Antibody Fv design against a DUF4314 domain-containing protein

A phenylalanine in one of the target's loops is approached by both chains of the starting antibody: the heavy chain lies against it, and the light chain hydrogen-bonds to its backbone. The target is a DUF4314 domain-containing protein from unclassified Eubacteriales, and the sequence may represent one domain. All structures and effects here reflect a computer model's assessment of the interface, not measurement.

Target: MRFPSEKAVEALRKQYPVGARVELVHMDDQYSKLKPGDRGYVEHIDDAGGLHVRWDSGSGLALDFFEDSYRLVTAEELEAEKAQAEQTQEENEDEDELEL

Starting design: VH: EVQLVESGAEVKKPGASVKVSCKASGYTNDYSLMHWVRQAPGQRLEWMGWIDTDDGDTKYSQKFQDRVTITRDTSASTAYMELSSLRSEDTAIYYCARATLSLEPTEPPTNALYFEYWGQGTLVTVSS VL: QSALTQPASVSGSPGQSITISCTGTSSDVGNLGLISWFQQHPGKAPKLMLYDATRRPSGVSSRFSGSKSGNTASLTISGLQAEDEADYYCSSNPSNSKYVFGGGTKLTVL

Computed backbone of the complex, before any changes:
Amino acid sequence: MRFPSEKAVEALRKQYPVGARVELVHMDDQYSKLKPGDRGYVEHIDDAGGLHVRWDSGSGLALDFFEDSYRLVTAEELEAEKAQAEQTQEENEDEDELEL
Amino acid sequence: EVQLVESGAEVKKPGASVKVSCKASGYTNDYSLMHWVRQAPGQRLEWMGWIDTDDGDTKYSQKFQDRVTITRDTSASTAYMELSSLRSEDTAIYYCARATLSLEPTEPPTNALYFEYWGQGTLVTVSS
Amino acid sequence: QSALTQPASVSGSPGQSITISCTGTSSDVGNLGLISWFQQHPGKAPKLMLYDATRRPSGVSSRFSGSKSGNTASLTISGLQAEDEADYYCSSNPSNSKYVFGGGTKLTVL
Repeated sequence: MRFPSEKAVEALRKQYPVGARVELVHMDDQYSKLKPGDRGYVEHIDDAGGLHVRWDSGSGLALDFFEDSYRLVTAEELEAEKAQAEQTQEENEDEDELEL
Repeated sequence: EVQLVESGAEVKKPGASVKVSCKASGYTNDYSLMHWVRQAPGQRLEWMGWIDTDDGDTKYSQKFQDRVTITRDTSASTAYMELSSLRSEDTAIYYCARATLSLEPTEPPTNALYFEYWGQGTLVTVSS
Repeated sequence: QSALTQPASVSGSPGQSITISCTGTSSDVGNLGLISWFQQHPGKAPKLMLYDATRRPSGVSSRFSGSKSGNTASLTISGLQAEDEADYYCSSNPSNSKYVFGGGTKLTVL
């Protein structure tokens, strides 16, 4: 397994702090249940440049610097995630009220 | 400012090898990979491989892995691409290109390196 | 095998906007990875115009913009100028171990 240099690992740790929201862009692992677009939260970046993520799906699969592609979820996208979650909750509450 | 200067044009016969050099000037502390990309007349750009300038590790495209060797001389700030067993279809312009990890930690951070700096290209002609 | 499909040519008049598409043709490039766009004038090295589908490097005009939807990335050039006449290539790197270029699009400014 090929590892990036310490310079790359240091840069990744600055860009992907613990708790950051990340998105999988691409991976070739045909046995993984992860798919492009899946999101999670950064747990840490190890000394081999592996990105450890708590995926929303429940997977704990780490991403490789050279073989996988990933990105941070932007602040705008985070606001969109929150808005969608709130709209779904409001729709459910409205349906419950109509059944009274 | 980073500049990449490649060695001069080459004329080779089929079966020979060619070694193209790419000298970097200017300095950055950014993590980077030096890539080699070729372009045959009227054809698309083709990625050949990269070398990690820090530790000398390489990755080759599947198409070229049996014939290409990428090396570096850190003391000369120079990367090299050697292509062996040349054929007429290897006639192309060979570019070195430096890909850097983003300097801006907030926008848009990916683990990808993008081709910011290119050499002027080296024409290699393979003819009998 | 991975491939990126671009139209062979597009044309426009000065001042118009034009769009060049880049479409993945297999599952590897169907997710498109991280998309870059390059401009290449005759006899010159490629120049990076966009990276990560929509981002401009310092020094690239805001007339160049990008988008990505599904399996297609697009480069839009607004306020078309004569010097925009060039070949344009998209690229995808699904990982730092794989790099794929499109076949290129010749832009003619009429």

Binder residues carry H: or L: for the heavy or light chain, while target residues, such as that phenylalanine, F65, have no prefix. Numbering runs sequentially along each chain, following no antibody scheme. Each variant is made from and compared with the template, the best design so far.

1. What does H:Y31L do in CDR-H1? Result: It is predicted to be severely damaging. The tyrosine rests against K7 and A8 in a target helix and against F65, whereas the leucine variant cannot be placed reliably. Leucine is hydrophobic but lacks the reach and flat face that probably span these residues.

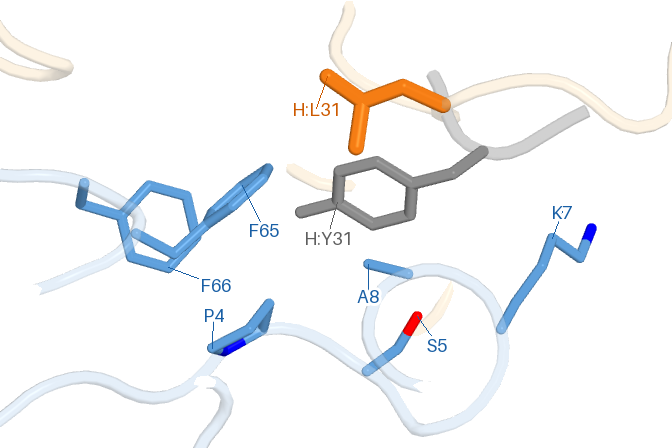
H:Y31L overlaid on the template's pose near K7, A8 and F65, with the old side chain gray, the new one orange and target residues blue. The close-ups each come from a single predicted structure, whose polar contacts are dashed; the text counts only contacts that most of the models share.

2. How does H:Y31F fare at the same position? Result: This variant ranks lower. Phenylalanine keeps the packing on K7, A8 and F65, so the contacts do not explain the drop. The missing hydroxyl may contribute, although it has no identified hydrogen-bond partner on the target.

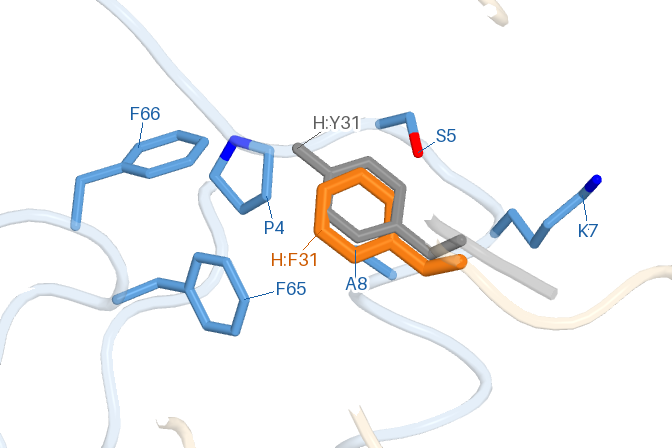
H:Y31F beside K7, A8 and F65.

3. What about the polar side chain of H:Y31Q? Result: It underperforms badly in silico, and no dependable pose emerges. Glutamine offers hydrogen bonding but no ring to lay against K7, A8 and F65. Together, these substitutions suggest that the aromatic ring matters most and the hydroxyl adds to it.

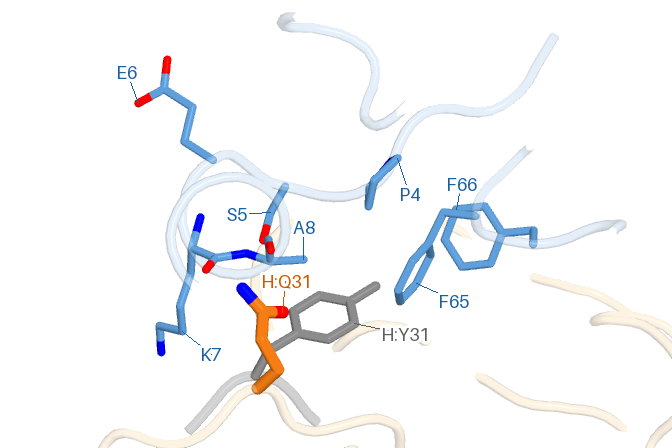
H:Y31Q overlaid on the template's pose near K7, A8 and F65.

4. In CDR-L3, what follows from L:N96T? Result: The mutation is predicted to impair binding greatly. Asparagine hydrogen-bonds to the F65 backbone, lies against F66 and pairs with it backbone to backbone. With threonine, the arrangement of the complex becomes uncertain. Its shorter, branched side chain may miss F65 or distort the antibody loop.

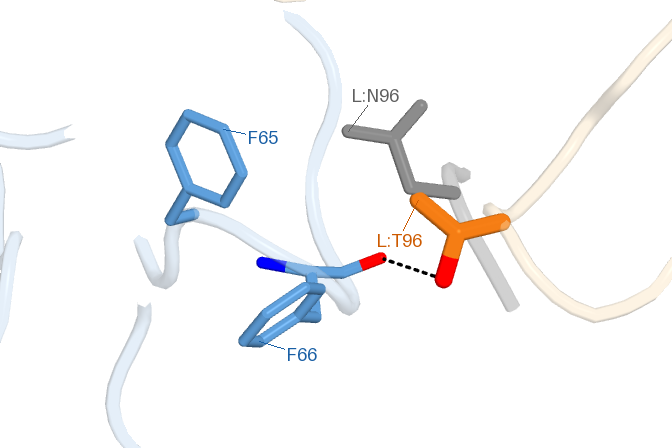
L:N96T next to F65 and F66.

5. How does H:P109L in CDR-H3 compare with the template? Result: It ranks far lower. Proline nestles against Q15 and L72, while its backbone hydrogen-bonds to Y16 and the L72 backbone. The leucine variant has no trustworthy pose. Proline's ring restricts the backbone and plausibly holds it in shape for those bonds.

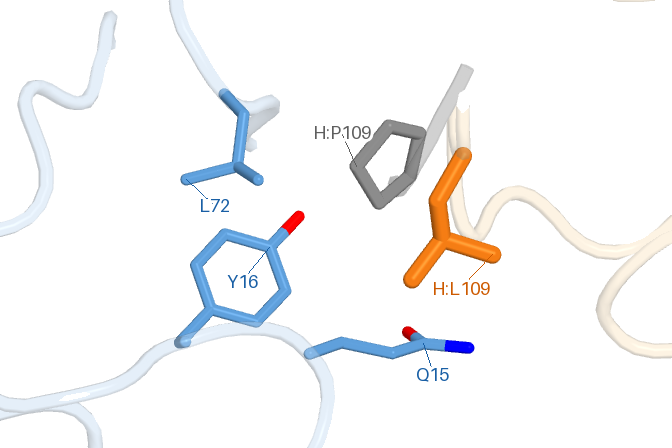
H:P109L overlaid on the template's pose near Q15, Y16 and L72.

6. What is the effect of H:N111G, also in CDR-H3? Result: Predicted binding is greatly impaired. Asparagine hydrogen-bonds to the backbones of F65, D68 and Y70, packs against F65 and Y70, and pairs its own backbone with that of Y70. The glycine variant finds no convincing placement, probably because it removes the bonding amide and loosens the loop.

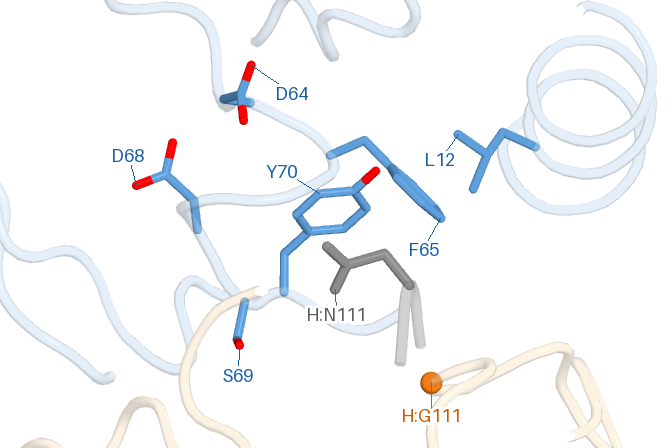
H:N111G overlaid on the template's pose near F65, D68 and Y70.

7. Where does L:K98S in CDR-L3 rank? Result: It ranks lower. Lysine forms a salt bridge with the target's D28, while the short, neutral serine makes no lasting target contact. Neighboring L:S97 also loses a hydrogen bond to the F66 backbone, so the cost may combine lost charge pairing with a disturbed loop.

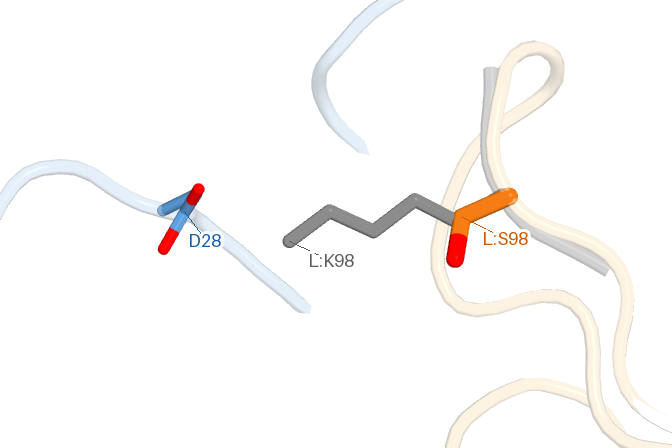
L:K98S near the target's D28.

8. What happens with H:D30W in CDR-H1? Result: The variant strongly underperforms in silico. Aspartate only grazes K7, yet tryptophan leaves the pose unresolved. So light a contact explains little, though the large ring may crowd the loop, or the negative charge may be useful near the lysine.

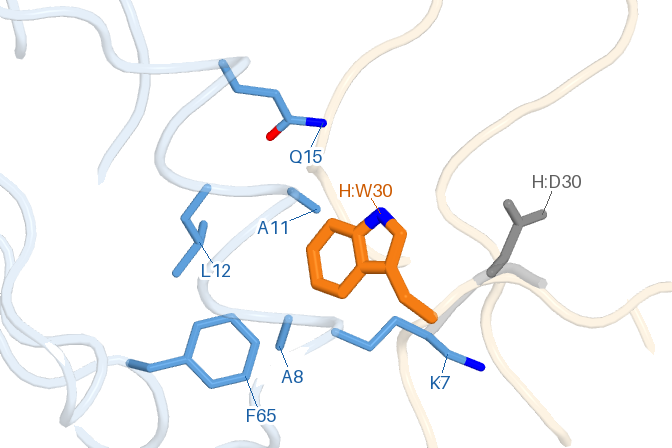
H:D30W overlaid on the template's pose near K7, A8 and A11.

9. How does H:N111L behave? Result: It is predicted to be highly damaging, and the model cannot settle on a complex. Leucine is close to asparagine in size but has no polar groups for the backbones of F65, D68 and Y70. Filling the space is apparently insufficient.

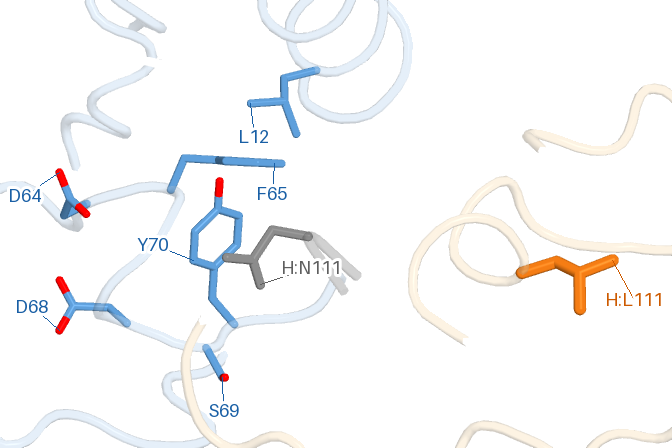
H:N111L overlaid on the template's pose near F65, D68 and Y70.

10. What comes of H:N29F in CDR-H1? Result: It ranks far below the template, without a reliable pose. The original residue hydrogen-bonds to K7 through its backbone, which phenylalanine could in principle also do. The contact therefore leaves the result unexplained; a change in loop shape is one possibility.

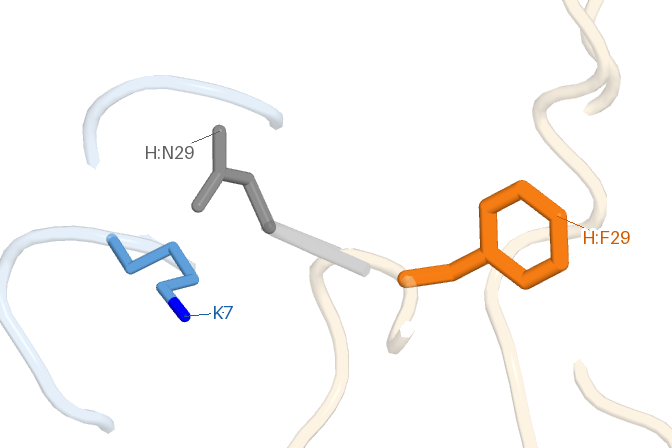
H:N29F overlaid on the template's pose near K7.

11. How does H:P109Q affect the design? Result: A large loss of binding is predicted. The proline's contacts with Q15, Y16 and L72 give way to an uncertain placement. Since polar glutamine and nonpolar leucine both rank far lower, the likely need is proline's compact, rigid ring.

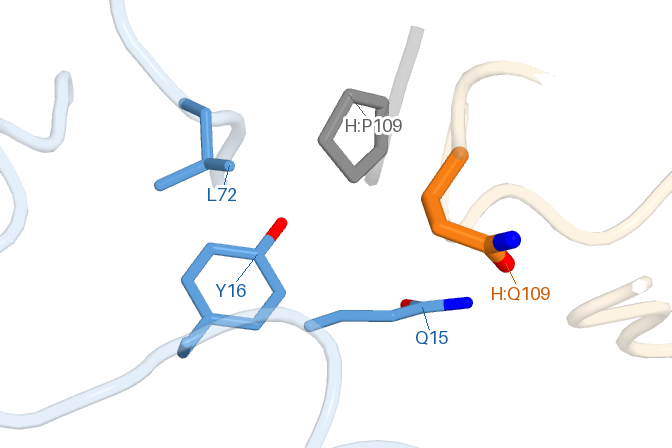
H:P109Q overlaid on the template's pose near Q15, Y16 and L72.

12. What does the aromatic ring of H:N111F bring? Result: This variant ranks far lower and has no credible pose. Although F65 and Y70 are aromatic, asparagine bonds to their backbones and that of D68. Glycine, leucine and phenylalanine all lack its amide, which points to those hydrogen bonds as the requirement.

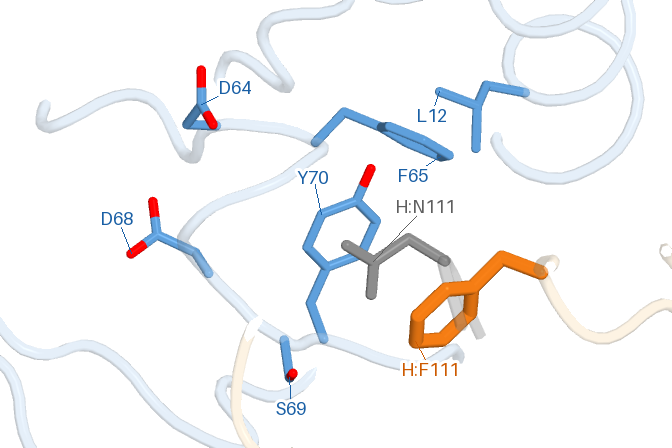
H:N111F overlaid on the template's pose near F65, D68 and Y70.

13. In CDR-H2, what is the consequence of H:D55S? Result: It is predicted to be advantageous and is carried into the template. Aspartate just brushes F3, and serine has no persistent target contact. Elsewhere, H:Y31 gains packing on P4 and S5, and H:L101 on A8. Removing a charge near the hydrophobic F3 may let the heavy chain settle closer.

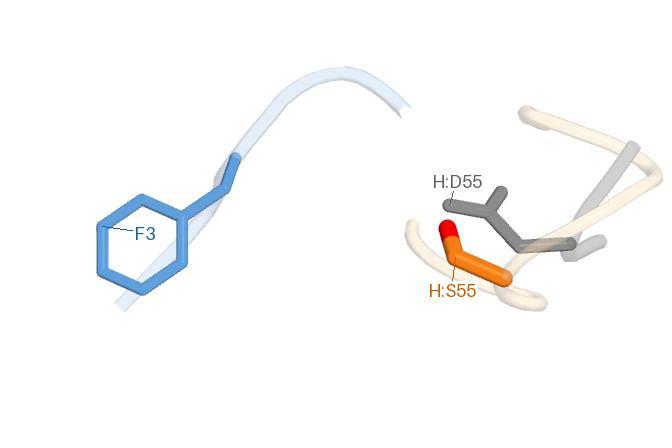
H:D55S near F3.

14. How does L:G33V in CDR-L1 perform? Result: It outperforms the template in silico and is kept alongside H:D55S. Glycine makes no regular contact with the target, whereas valine packs against H26 in a target strand. The small hydrophobic side chain probably fills unused space beside a ring that L:P94 also touches.

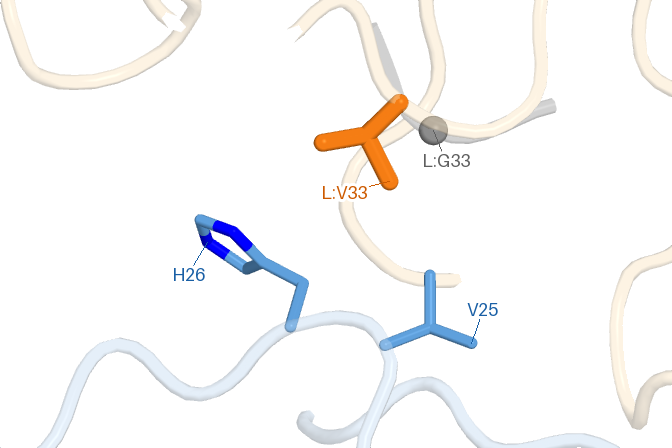
L:G33V beside V25 and H26.

15. What changes with H:L103D in CDR-H3? Result: It is predicted to impair binding substantially. Leucine lies against Q15, but aspartate keeps no steady hold on the target. The pose shifts, with H:L101 gaining contact with A11 and H:Y31 losing P4, S5 and A8. A short, charged side chain seems a poor replacement for nonpolar packing along this helix.

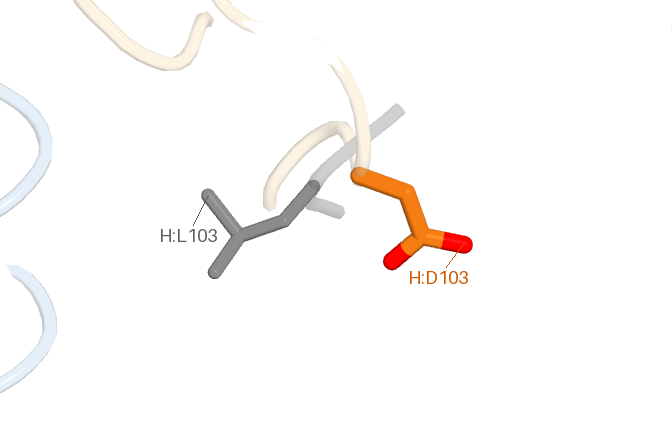
H:L103D with the template overlaid on the new pose and no target residue close enough to draw.

16. Further along CDR-H3, how does H:L113D rank? Result: It ranks far lower. Leucine packs against F65, and with aspartate the model loses confidence in the complex. Placing a carboxylate against that ring would sacrifice hydrophobic contact and probably bury an unpaired charge.

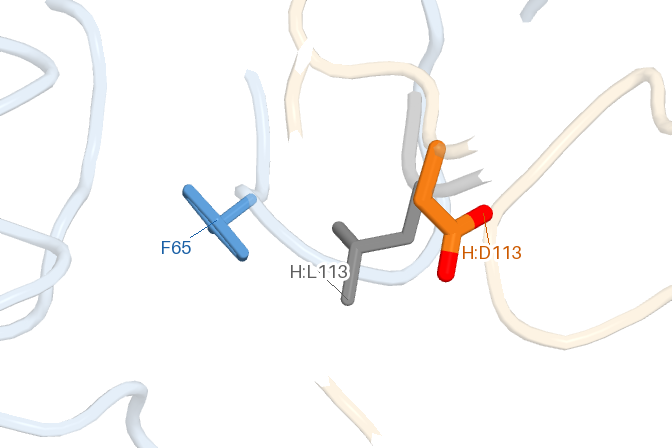
H:L113D next to F65.

17. What does H:A99S do at the base of CDR-H3? Result: It is predicted to be tolerated, ranking about level with the template, and is not adopted. Neither alanine nor serine consistently touches the target, so the added hydroxyl appears to have little bearing on the interface.

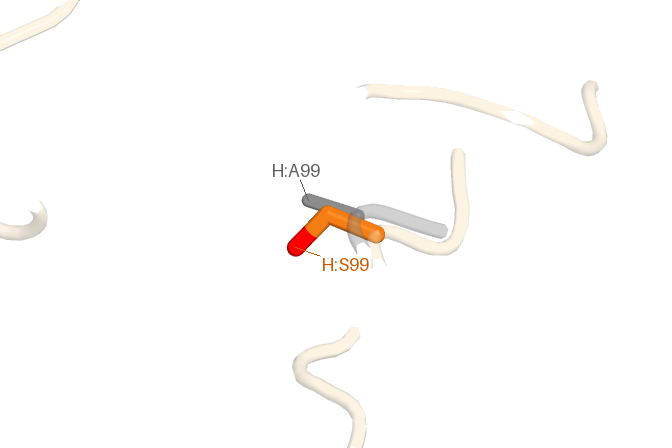
H:A99S with no target residue close enough to draw.

The best design overall is H:D55S/L:G33V. It ranks far higher than the start, and its predicted interface is moderately confident.

Final design: VH: EVQLVESGAEVKKPGASVKVSCKASGYTNDYSLMHWVRQAPGQRLEWMGWIDTDSGDTKYSQKFQDRVTITRDTSASTAYMELSSLRSEDTAIYYCARATLSLEPTEPPTNALYFEYWGQGTLVTVSS VL: QSALTQPASVSGSPGQSITISCTGTSSDVGNLVLISWFQQHPGKAPKLMLYDATRRPSGVSSRFSGSKSGNTASLTISGLQAEDEADYYCSSNPSNSKYVFGGGTKLTVL

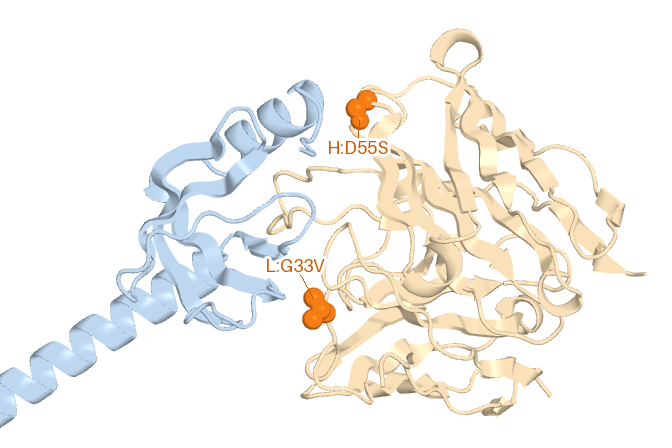
The final complex, with the target pale blue, the binder pale orange and the side chains of H:D55S/L:G33V as orange spheres.

The predictions favor a binder that surrounds F65 with aromatic and hydrophobic side chains while hydrogen-bonding to the nearby target backbone. H:Y31 is best as tyrosine, spanning F65 and the stretch from P4 to A8, and H:L113 supplies nonpolar contact with F65. Asparagine is favored at H:N111, facing the F65, D68 and Y70 backbones, and at L:N96, facing F65 and F66. H:P109 provides a rigid ring by Q15, Y16 and L72, with H:L103 adding nonpolar packing on Q15.

Around this core, the predictions prefer a small hydrophobic residue against H26, as with L:V33, and a neutral H:S55 near F3. Lysine at L:K98 is preferred to serine, although its salt bridge with the target's D28 is not a steady feature of the final model. They disfavor aspartate in place of the packing leucines, bulky aromatics at H:N29 or H:D30, and every tested replacement of H:Y31, H:P109, H:N111 and L:N96.